The binder covered a largely helical surface of a PIN domain-containing protein from Halobacteria, where leucine, valine and phenylalanine side chains lay among arginines and glutamates, next to a short loop.

Target sequence: MKILDTNLWVFGTLGTNDRAERLLAEIERGETISAINAYMVQEALNAFDRTPGLTMTERDELQTLFLTRLTRMTGLVEAPSSRDVTDSLLDERRANVRTQLLARVLTIQPKDVPILVLAFEHRDREPTLLTNDADFAAFSPADAELSEITLEHVE

Starting sequence of the 75-residue minibinder: MDYEELREELEKIIRMFQSDDDDYQDADELLMEFVEDLLEAKSSGEIDDEEYKKLKKILIKLVKFMFEEMAEDNQ

Predicted structure:
Amino acid sequence: MKILDTNLWVFGTLGTNDRAERLLAEIERGETISAINAYMVQEALNAFDRTPGLTMTERDELQTLFLTRLTRMTGLVEAPSSRDVTDSLLDERRANVRTQLLARVLTIQPKDVPILVLAFEHRDREPTLLTNDADFAAFSPADAELSEITLEHVE
Amino acid sequence: MDYEELREELEKIIRMFQSDDDDYQDADELLMEFVEDLLEAKSSGEIDDEEYKKLKKILIKLVKFMFEEMAEDNQ
Repeated sequence: MKILDTNLWVFGTLGTNDRAERLLAEIERGETISAINAYMVQEALNAFDRTPGLTMTERDELQTLFLTRLTRMTGLVEAPSSRDVTDSLLDERRANVRTQLLARVLTIQPKDVPILVLAFEHRDREPTLLTNDADFAAFSPADAELSEITLEHVE
Repeated sequence: MDYEELREELEKIIRMFQSDDDDYQDADELLMEFVEDLLEAKSSGEIDDEEYKKLKKILIKLVKFMFEEMAEDNQ
């Protein structure tokens, strides 16, 4: 099982990272199993809104492409309902005291905690969490007794 | 804070998680304060490396308990 951080979902959709594109295609065809939660979907939608050099129409088209593709991904064993994806979700999850606490103890950023939780929810599948953030990739799940999870740095 | 004070505070927080309360928000806030007190005691030399490692090990087990709890809530 492979869990992609949000940046890989974004880059794979934009077509700016070859490995991210291949990973999304593998998940879509059911060649690999993955999951995405409401937090990550909202984070991706916000990233498309803030992509420089695009018109509002182009940003809307990317968001629609991304969301439509999720509905076709045979390899997604977990995806949020549209009702769970809200504009305030990022601020609520990042400001949450437990999120801040876990980030502080684990020496990771608060924004990475919900992604690590998703990987832990699927721990029986021994997921590889893929990230293009070198700082997050340096975190050792085994040092936190999360040895079912492997972190891998993508490019 | 010295080691004994930190250990007593951590034990109080653990007992709060063991109690059948619907809301752990107060316990989470106290645990955040404990983490800051632990790091301050380490940096100031009030606790040594062995004392820090003992408390950190208990803290990591509590963190894993939180992950298990959050995973169950999402089921």

Residues numbered up to 75 belong to the binder, and all higher numbers to the target. Binder helix 2 lay along Val97 to Val105, while helix 3 reached across Leu102, Leu106, Val117 and Phe120 to the loop at Glu145 and Leu146.

All structures and binding effects here, however plausible, were computed rather than measured. Each variant was built on the incumbent, the best design up to that point, and compared with it.

## Variant 1

D28W + I60Y was predicted to hinder binding. Trp28 reached Leu101 but gave up the aspartate's salt bridge to Arg98, although Asp73 formed another. Tyr60 shifted from Glu145 toward Val105, Leu106 and Asp143. Val35 and Met66 each lost a hydrophobic contact, so the bulky rings may have disturbed neighbouring packing.

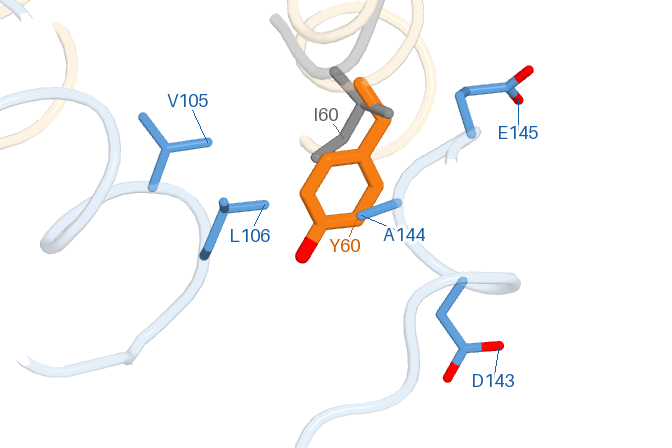
I60Y near Val105, Leu106 and Asp143 to Glu145, with the old side chain gray, the new one orange and target residues blue. The close-ups each come from a single predicted structure, whose polar contacts are dashed; some don't hold up in repeat predictions, and the text doesn't count them.

## Variant 2

L31Y + A71V behaved as a compromised binder in the model. Tyr31 still met Leu101, but Val71 kept only Glu121, losing the alanine's contact with Phe120. Val63 and Met66 also lost packing, and Asn74 its hydrogen bond to Glu121, suggesting a poorer overall fit.

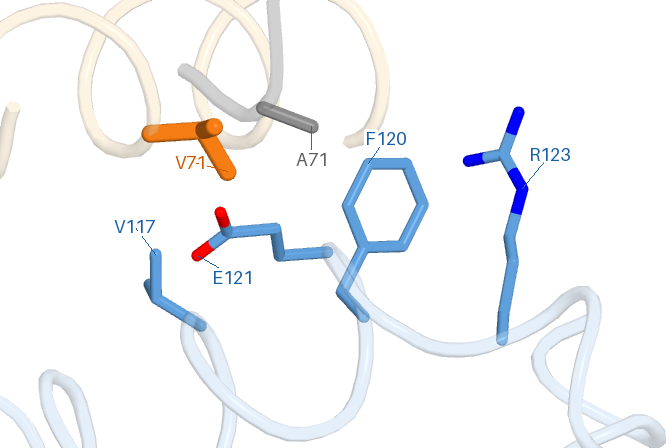
A71V beside Val117, Phe120, Glu121 and Arg123.

## Variant 3

Following L31I + E68Q, the target was expected to be bound far less well. Ile31 still rested against Leu101 and Gln68 against Phe120. One substitution changed branching and the other removed a charge, but the unchanged contacts did not explain the drop.

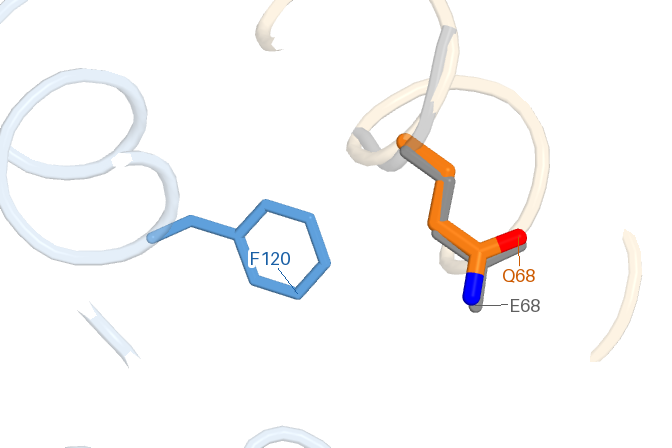
E68Q beside Phe120.

## Variant 4

The K64S + F67Q mutant looked like a large step backward, with no reliable complex predicted. Lys64 had hydrogen-bonded to the Glu145 backbone, and Phe67 had filled a hydrophobic pocket formed by Leu102, Leu106, Leu116, Val117, Phe120 and Leu146. Serine was probably too short for the former role, and glutamine too polar for the latter.

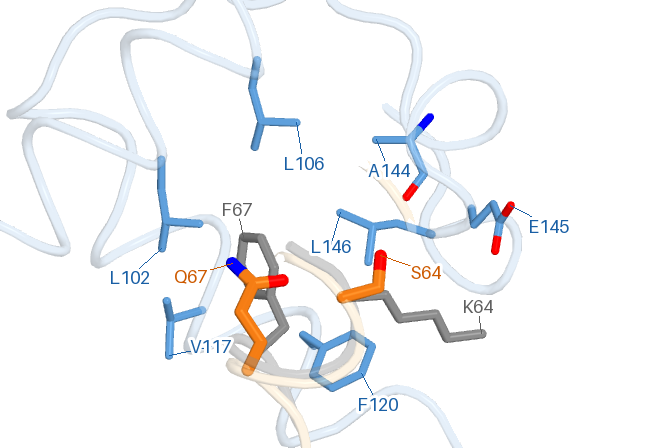
F67Q and K64S laid onto the earlier design's pose, near Leu102, Leu106, Val117, Phe120 and Glu145.

## Variant 5

For this binder, D28G + L31F weakened predicted binding. Phe31 added Val105 to its Leu101 contact, while Val35 lost Val105. Gly28 surrendered the Arg98 salt bridge, and although Asp73 formed one, glycine's flexibility may also have destabilized helix 2.

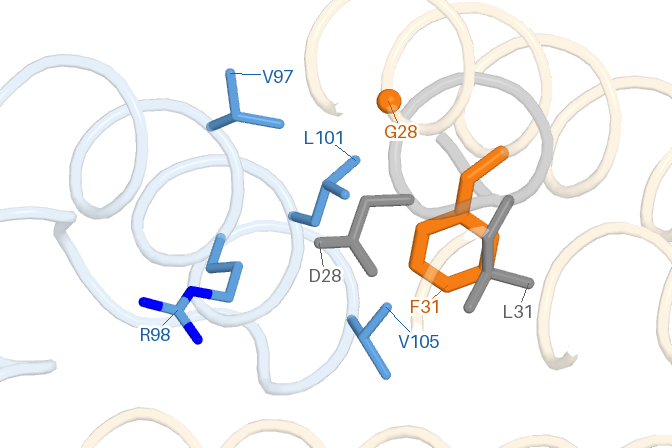
D28G and L31F near Val97, Arg98, Leu101 and Val105.

## Variant 6

M66F + M70Q behaved as a severely compromised binder in the model. Phe66 retained the methionine's partners, Arg98, Leu101 and Leu102. Gln70, however, lost Leu102 and only grazed Arg98 and Val117. Putting an amide on this hydrophobic surface was a plausible cause, though the rigid ring could have contributed.

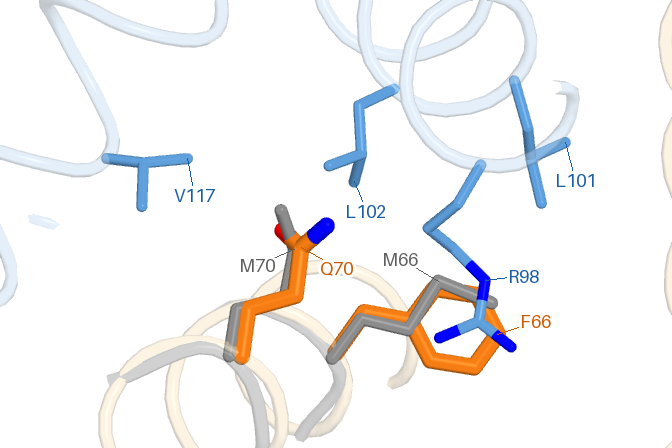
M70Q and M66F near Arg98, Leu101, Leu102 and Val117.

## Variant 7

Following F17E + L39D, the target was expected to be bound better. Leu39 had only brushed Arg104, whereas Asp39 formed a salt bridge with it, replacing that of Glu36. On helix 1, Glu17 stayed as marginal to Arg98 as phenylalanine had been. Lys56 gained packing with Val105, and Lys64 paired with Glu148. Acids near the arginines plausibly improved charge complementarity, and this variant became the incumbent.

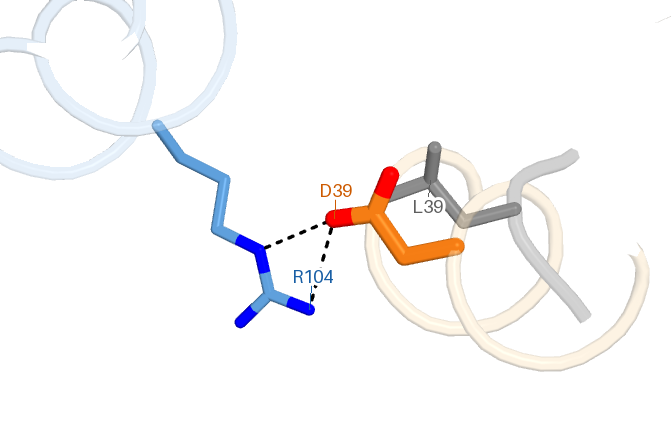
L39D beside Arg104.

## Variant 8

The L31E + E36M mutant looked like a step backward in the prediction. Glu31 kept the Leu101 contact but placed a carboxylate against a hydrocarbon side chain, probably at a desolvation cost. Met36, like the glutamate, scarcely reached Arg104, and Lys64 lost its pairing with Glu148.

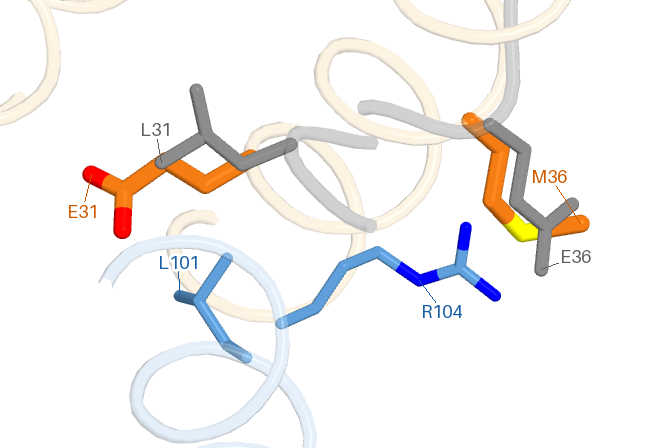
L31E and E36M near Leu101 and Arg104.

## Variant 9

K56G + L59K was predicted to hinder binding. Lys56 had lain against Val105 and hydrogen-bonded to its backbone, and glycine did neither. Lys59 met Val105 more closely than leucine had, but brought a charge to a nonpolar spot. Either change could have been costly.

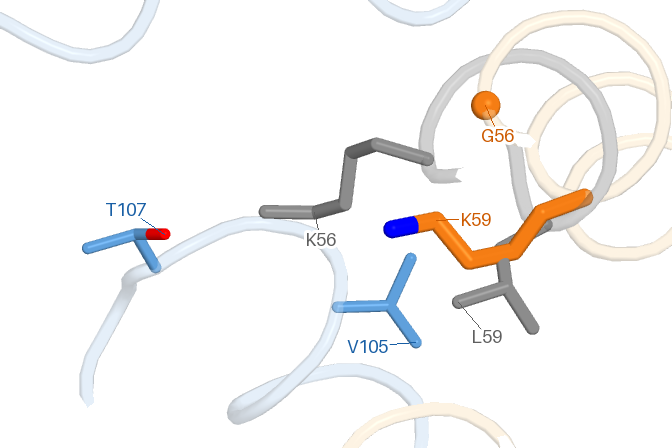
K56G and L59K near Val105 and Thr107.

## Variant 10

F67W + E69N behaved as a much poorer binder in the model. Trp67 stayed in the pocket but lost Leu106, as did Val63, suggesting that the larger ring fitted badly. Asn69, shorter and neutral, left the target and gave up the glutamate's salt bridge to Arg98.

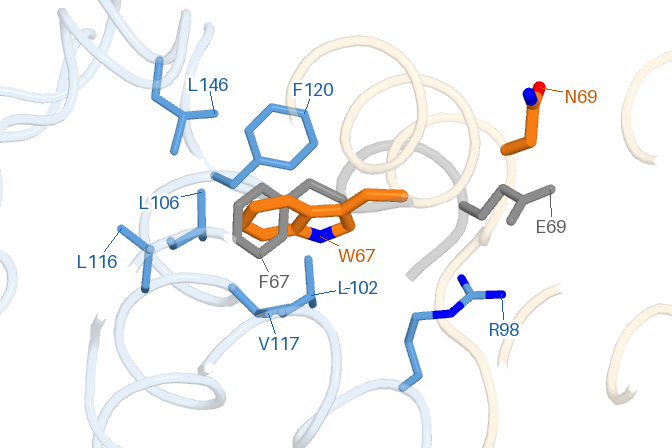
F67W and E69N near Arg98, Leu102, Leu106, Val117, Phe120 and Leu146.

## Variant 11

Following L31E + E36D, the target was expected to be bound less well. Asp36 turned a marginal contact with Arg104 into a salt bridge, while Glu31 again faced Leu101. Since both variants carrying Glu31 fell behind, its misplaced charge was the likelier liability.

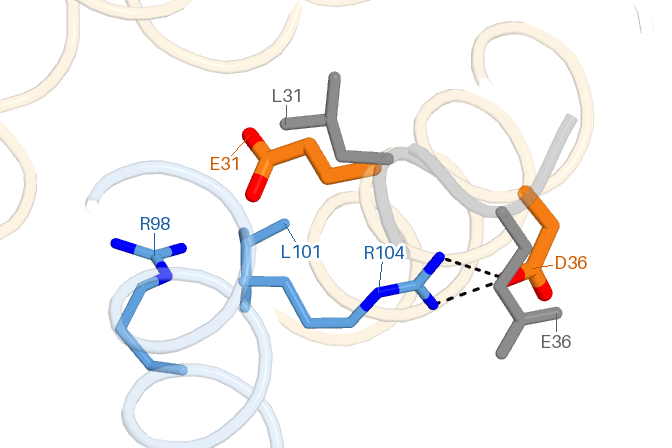
L31E and E36D near Arg98, Leu101 and Arg104.

## Variant 12

The L31M + F67N mutant looked like a major setback, and modelling found no dependable binding arrangement. Methionine preserved the hydrophobic character that had faced Leu101, whereas asparagine offered Phe67's pocket only a small polar group. The parallel with glutamine pointed toward position 67.

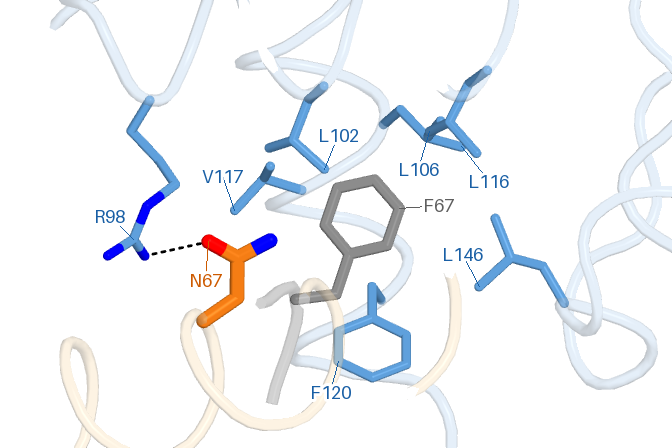
F67N near Leu102, Leu106, Leu116, Val117, Phe120 and Leu146.

## Variant 13

For this binder, E17A + L59S sharply weakened predicted binding. Ala17 lost a faint contact with Arg98, as Tyr24 lost its packing there, and Ser59 skimmed Val105 much as leucine had. Such small changes explained little, though the lost charge or poorer packing within the binder might have mattered.

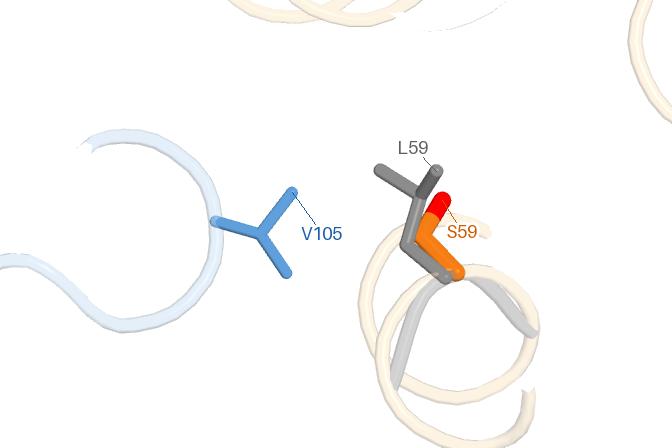
L59S beside Val105.

## Variant 14

D28K + K56R behaved as a compromised binder in the model. Lys28 replaced a salt bridge to Arg98 with a like charge, probably unfavorably, even though Asp73 picked up the arginine. Arg56 kept the hydrogen bond to the Val105 backbone but lost the accompanying packing.

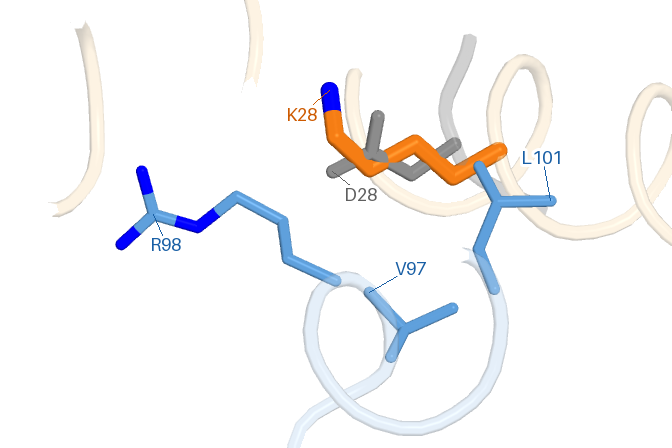
D28K near Val97, Arg98 and Leu101.

## Variant 15

Following A71I + D73E, the target was expected to be bound better. Ile71 kept Phe120 and Glu121 and extended to Val117, while Glu73, like the aspartate, had no lasting partner on the target. Glu68 gained a salt bridge to Arg123, and Asn74 lost its bond to Glu121. Fuller hydrophobic coverage was a likely explanation, although neither substitution was tested alone. Both were carried into the new incumbent.

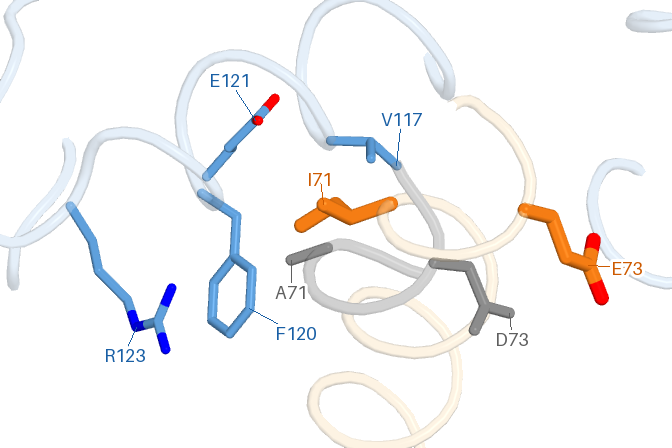
A71I and D73E near Val117, Phe120, Glu121 and Arg123.

## Variant 16

The D28E + F67I mutant looked about level in the prediction and was not adopted. Glu28 preserved the Arg98 salt bridge. Ile67 lost Leu106 and Leu116 but held the rest of the pocket, which apparently did not require an aromatic ring. Glu68 and Glu69 lost their salt bridges, while Glu73 gained one with Arg98.

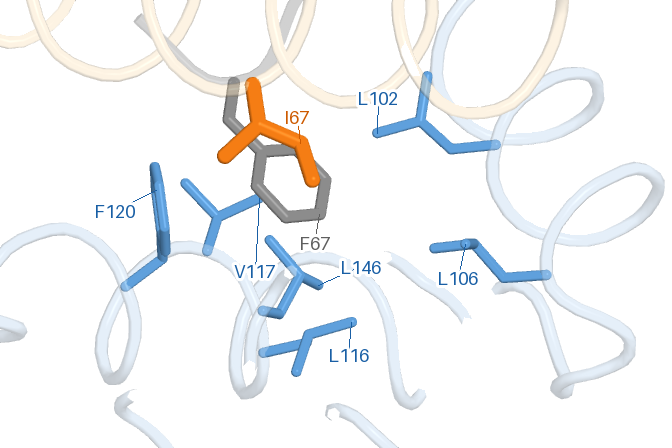
F67I among Leu102, Leu106, Leu116, Val117, Phe120 and Leu146.

## Variant 17

V35M + E69K was predicted to be binding-neutral, so the incumbent stayed. The longer Met35 reached Val105 as well as Arg104, and Glu36 paired with Arg104 again. Lys69 forfeited the Arg98 salt bridge. Either that bridge mattered little or the gains offset it.

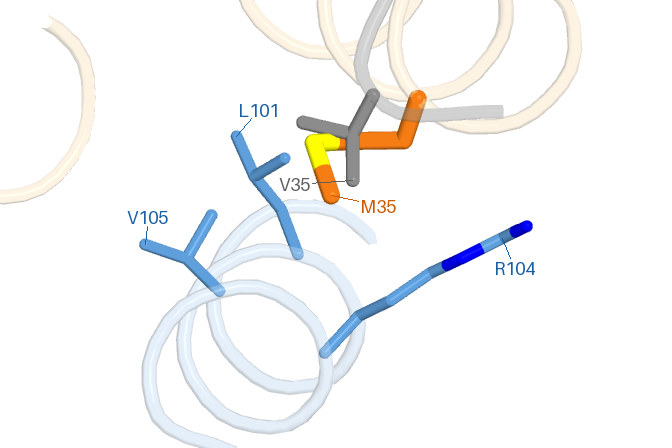
V35M near Leu101, Arg104 and Val105.

## Variant 18

Y24L + L59F behaved as a weaker binder in the model. Neither residue at position 24 engaged the target consistently. Phe59 added Leu101 to its Val105 contact, but Lys56 lost its packing against Val105, perhaps through crowding.

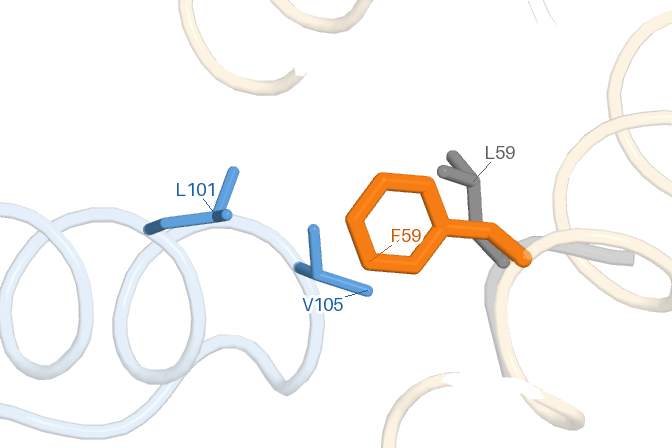
L59F near Leu101 and Val105.

## Variant 19

Following K61I + M66K, the target was expected to be bound about as well, and the incumbent was retained. Ile61 lost only a glancing contact with Glu145. Lys66 kept Arg98, Leu101 and Leu102, presumably through its hydrocarbon stem. Its charge lay close to Arg98, but a new salt bridge from Glu73 to that arginine may have compensated.

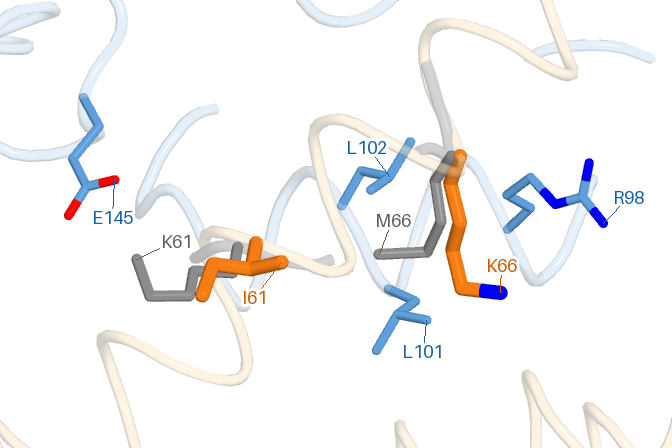
M66K and K61I near Arg98, Leu101, Leu102 and Glu145.

## The final design and the target's preferences

The best design was variant 15, carrying F17E + L39D + A71I + D73E. It was predicted to bind far better than the start, with a confidently modelled interface in which Glu17 also formed a salt bridge with Arg98.

Final sequence: MDYEELREELEKIIRMEQSDDDDYQDADELLMEFVEDLDEAKSSGEIDDEEYKKLKKILIKLVKFMFEEMIEENQ

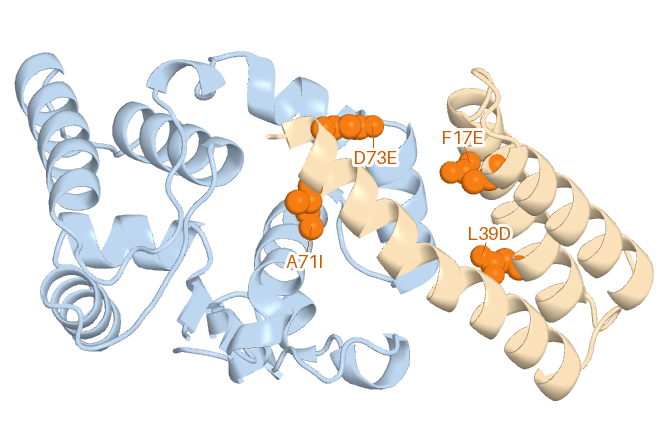
The whole final complex, with the target pale blue, the binder pale orange and side chains that differ from the start as orange spheres.

Because substitutions came in pairs, preferences at individual positions remained inferences. The predictions favored a hydrophobic centre on helix 3: phenylalanine or isoleucine at 67 in the pocket between Leu102 and Phe120, flanked by Val63, Met70 and Ile71. They also favored keeping Leu31 against Leu101 and Leu59 against Val105, since every variant replacing either fell behind. Lys56 and Lys64 supplied long side chains that hydrogen-bonded to the target backbone.

Around this centre, the predictions favored acids facing the arginines: positions 17 and 28 toward Arg98, 39 toward Arg104 and 68 toward Arg123. Positions 35, 61, 66 and 69 appeared more tolerant. The changes to avoid were polar residues at 67 or 70, tryptophan at 67, a charge at 31 and loss of the acid at 28.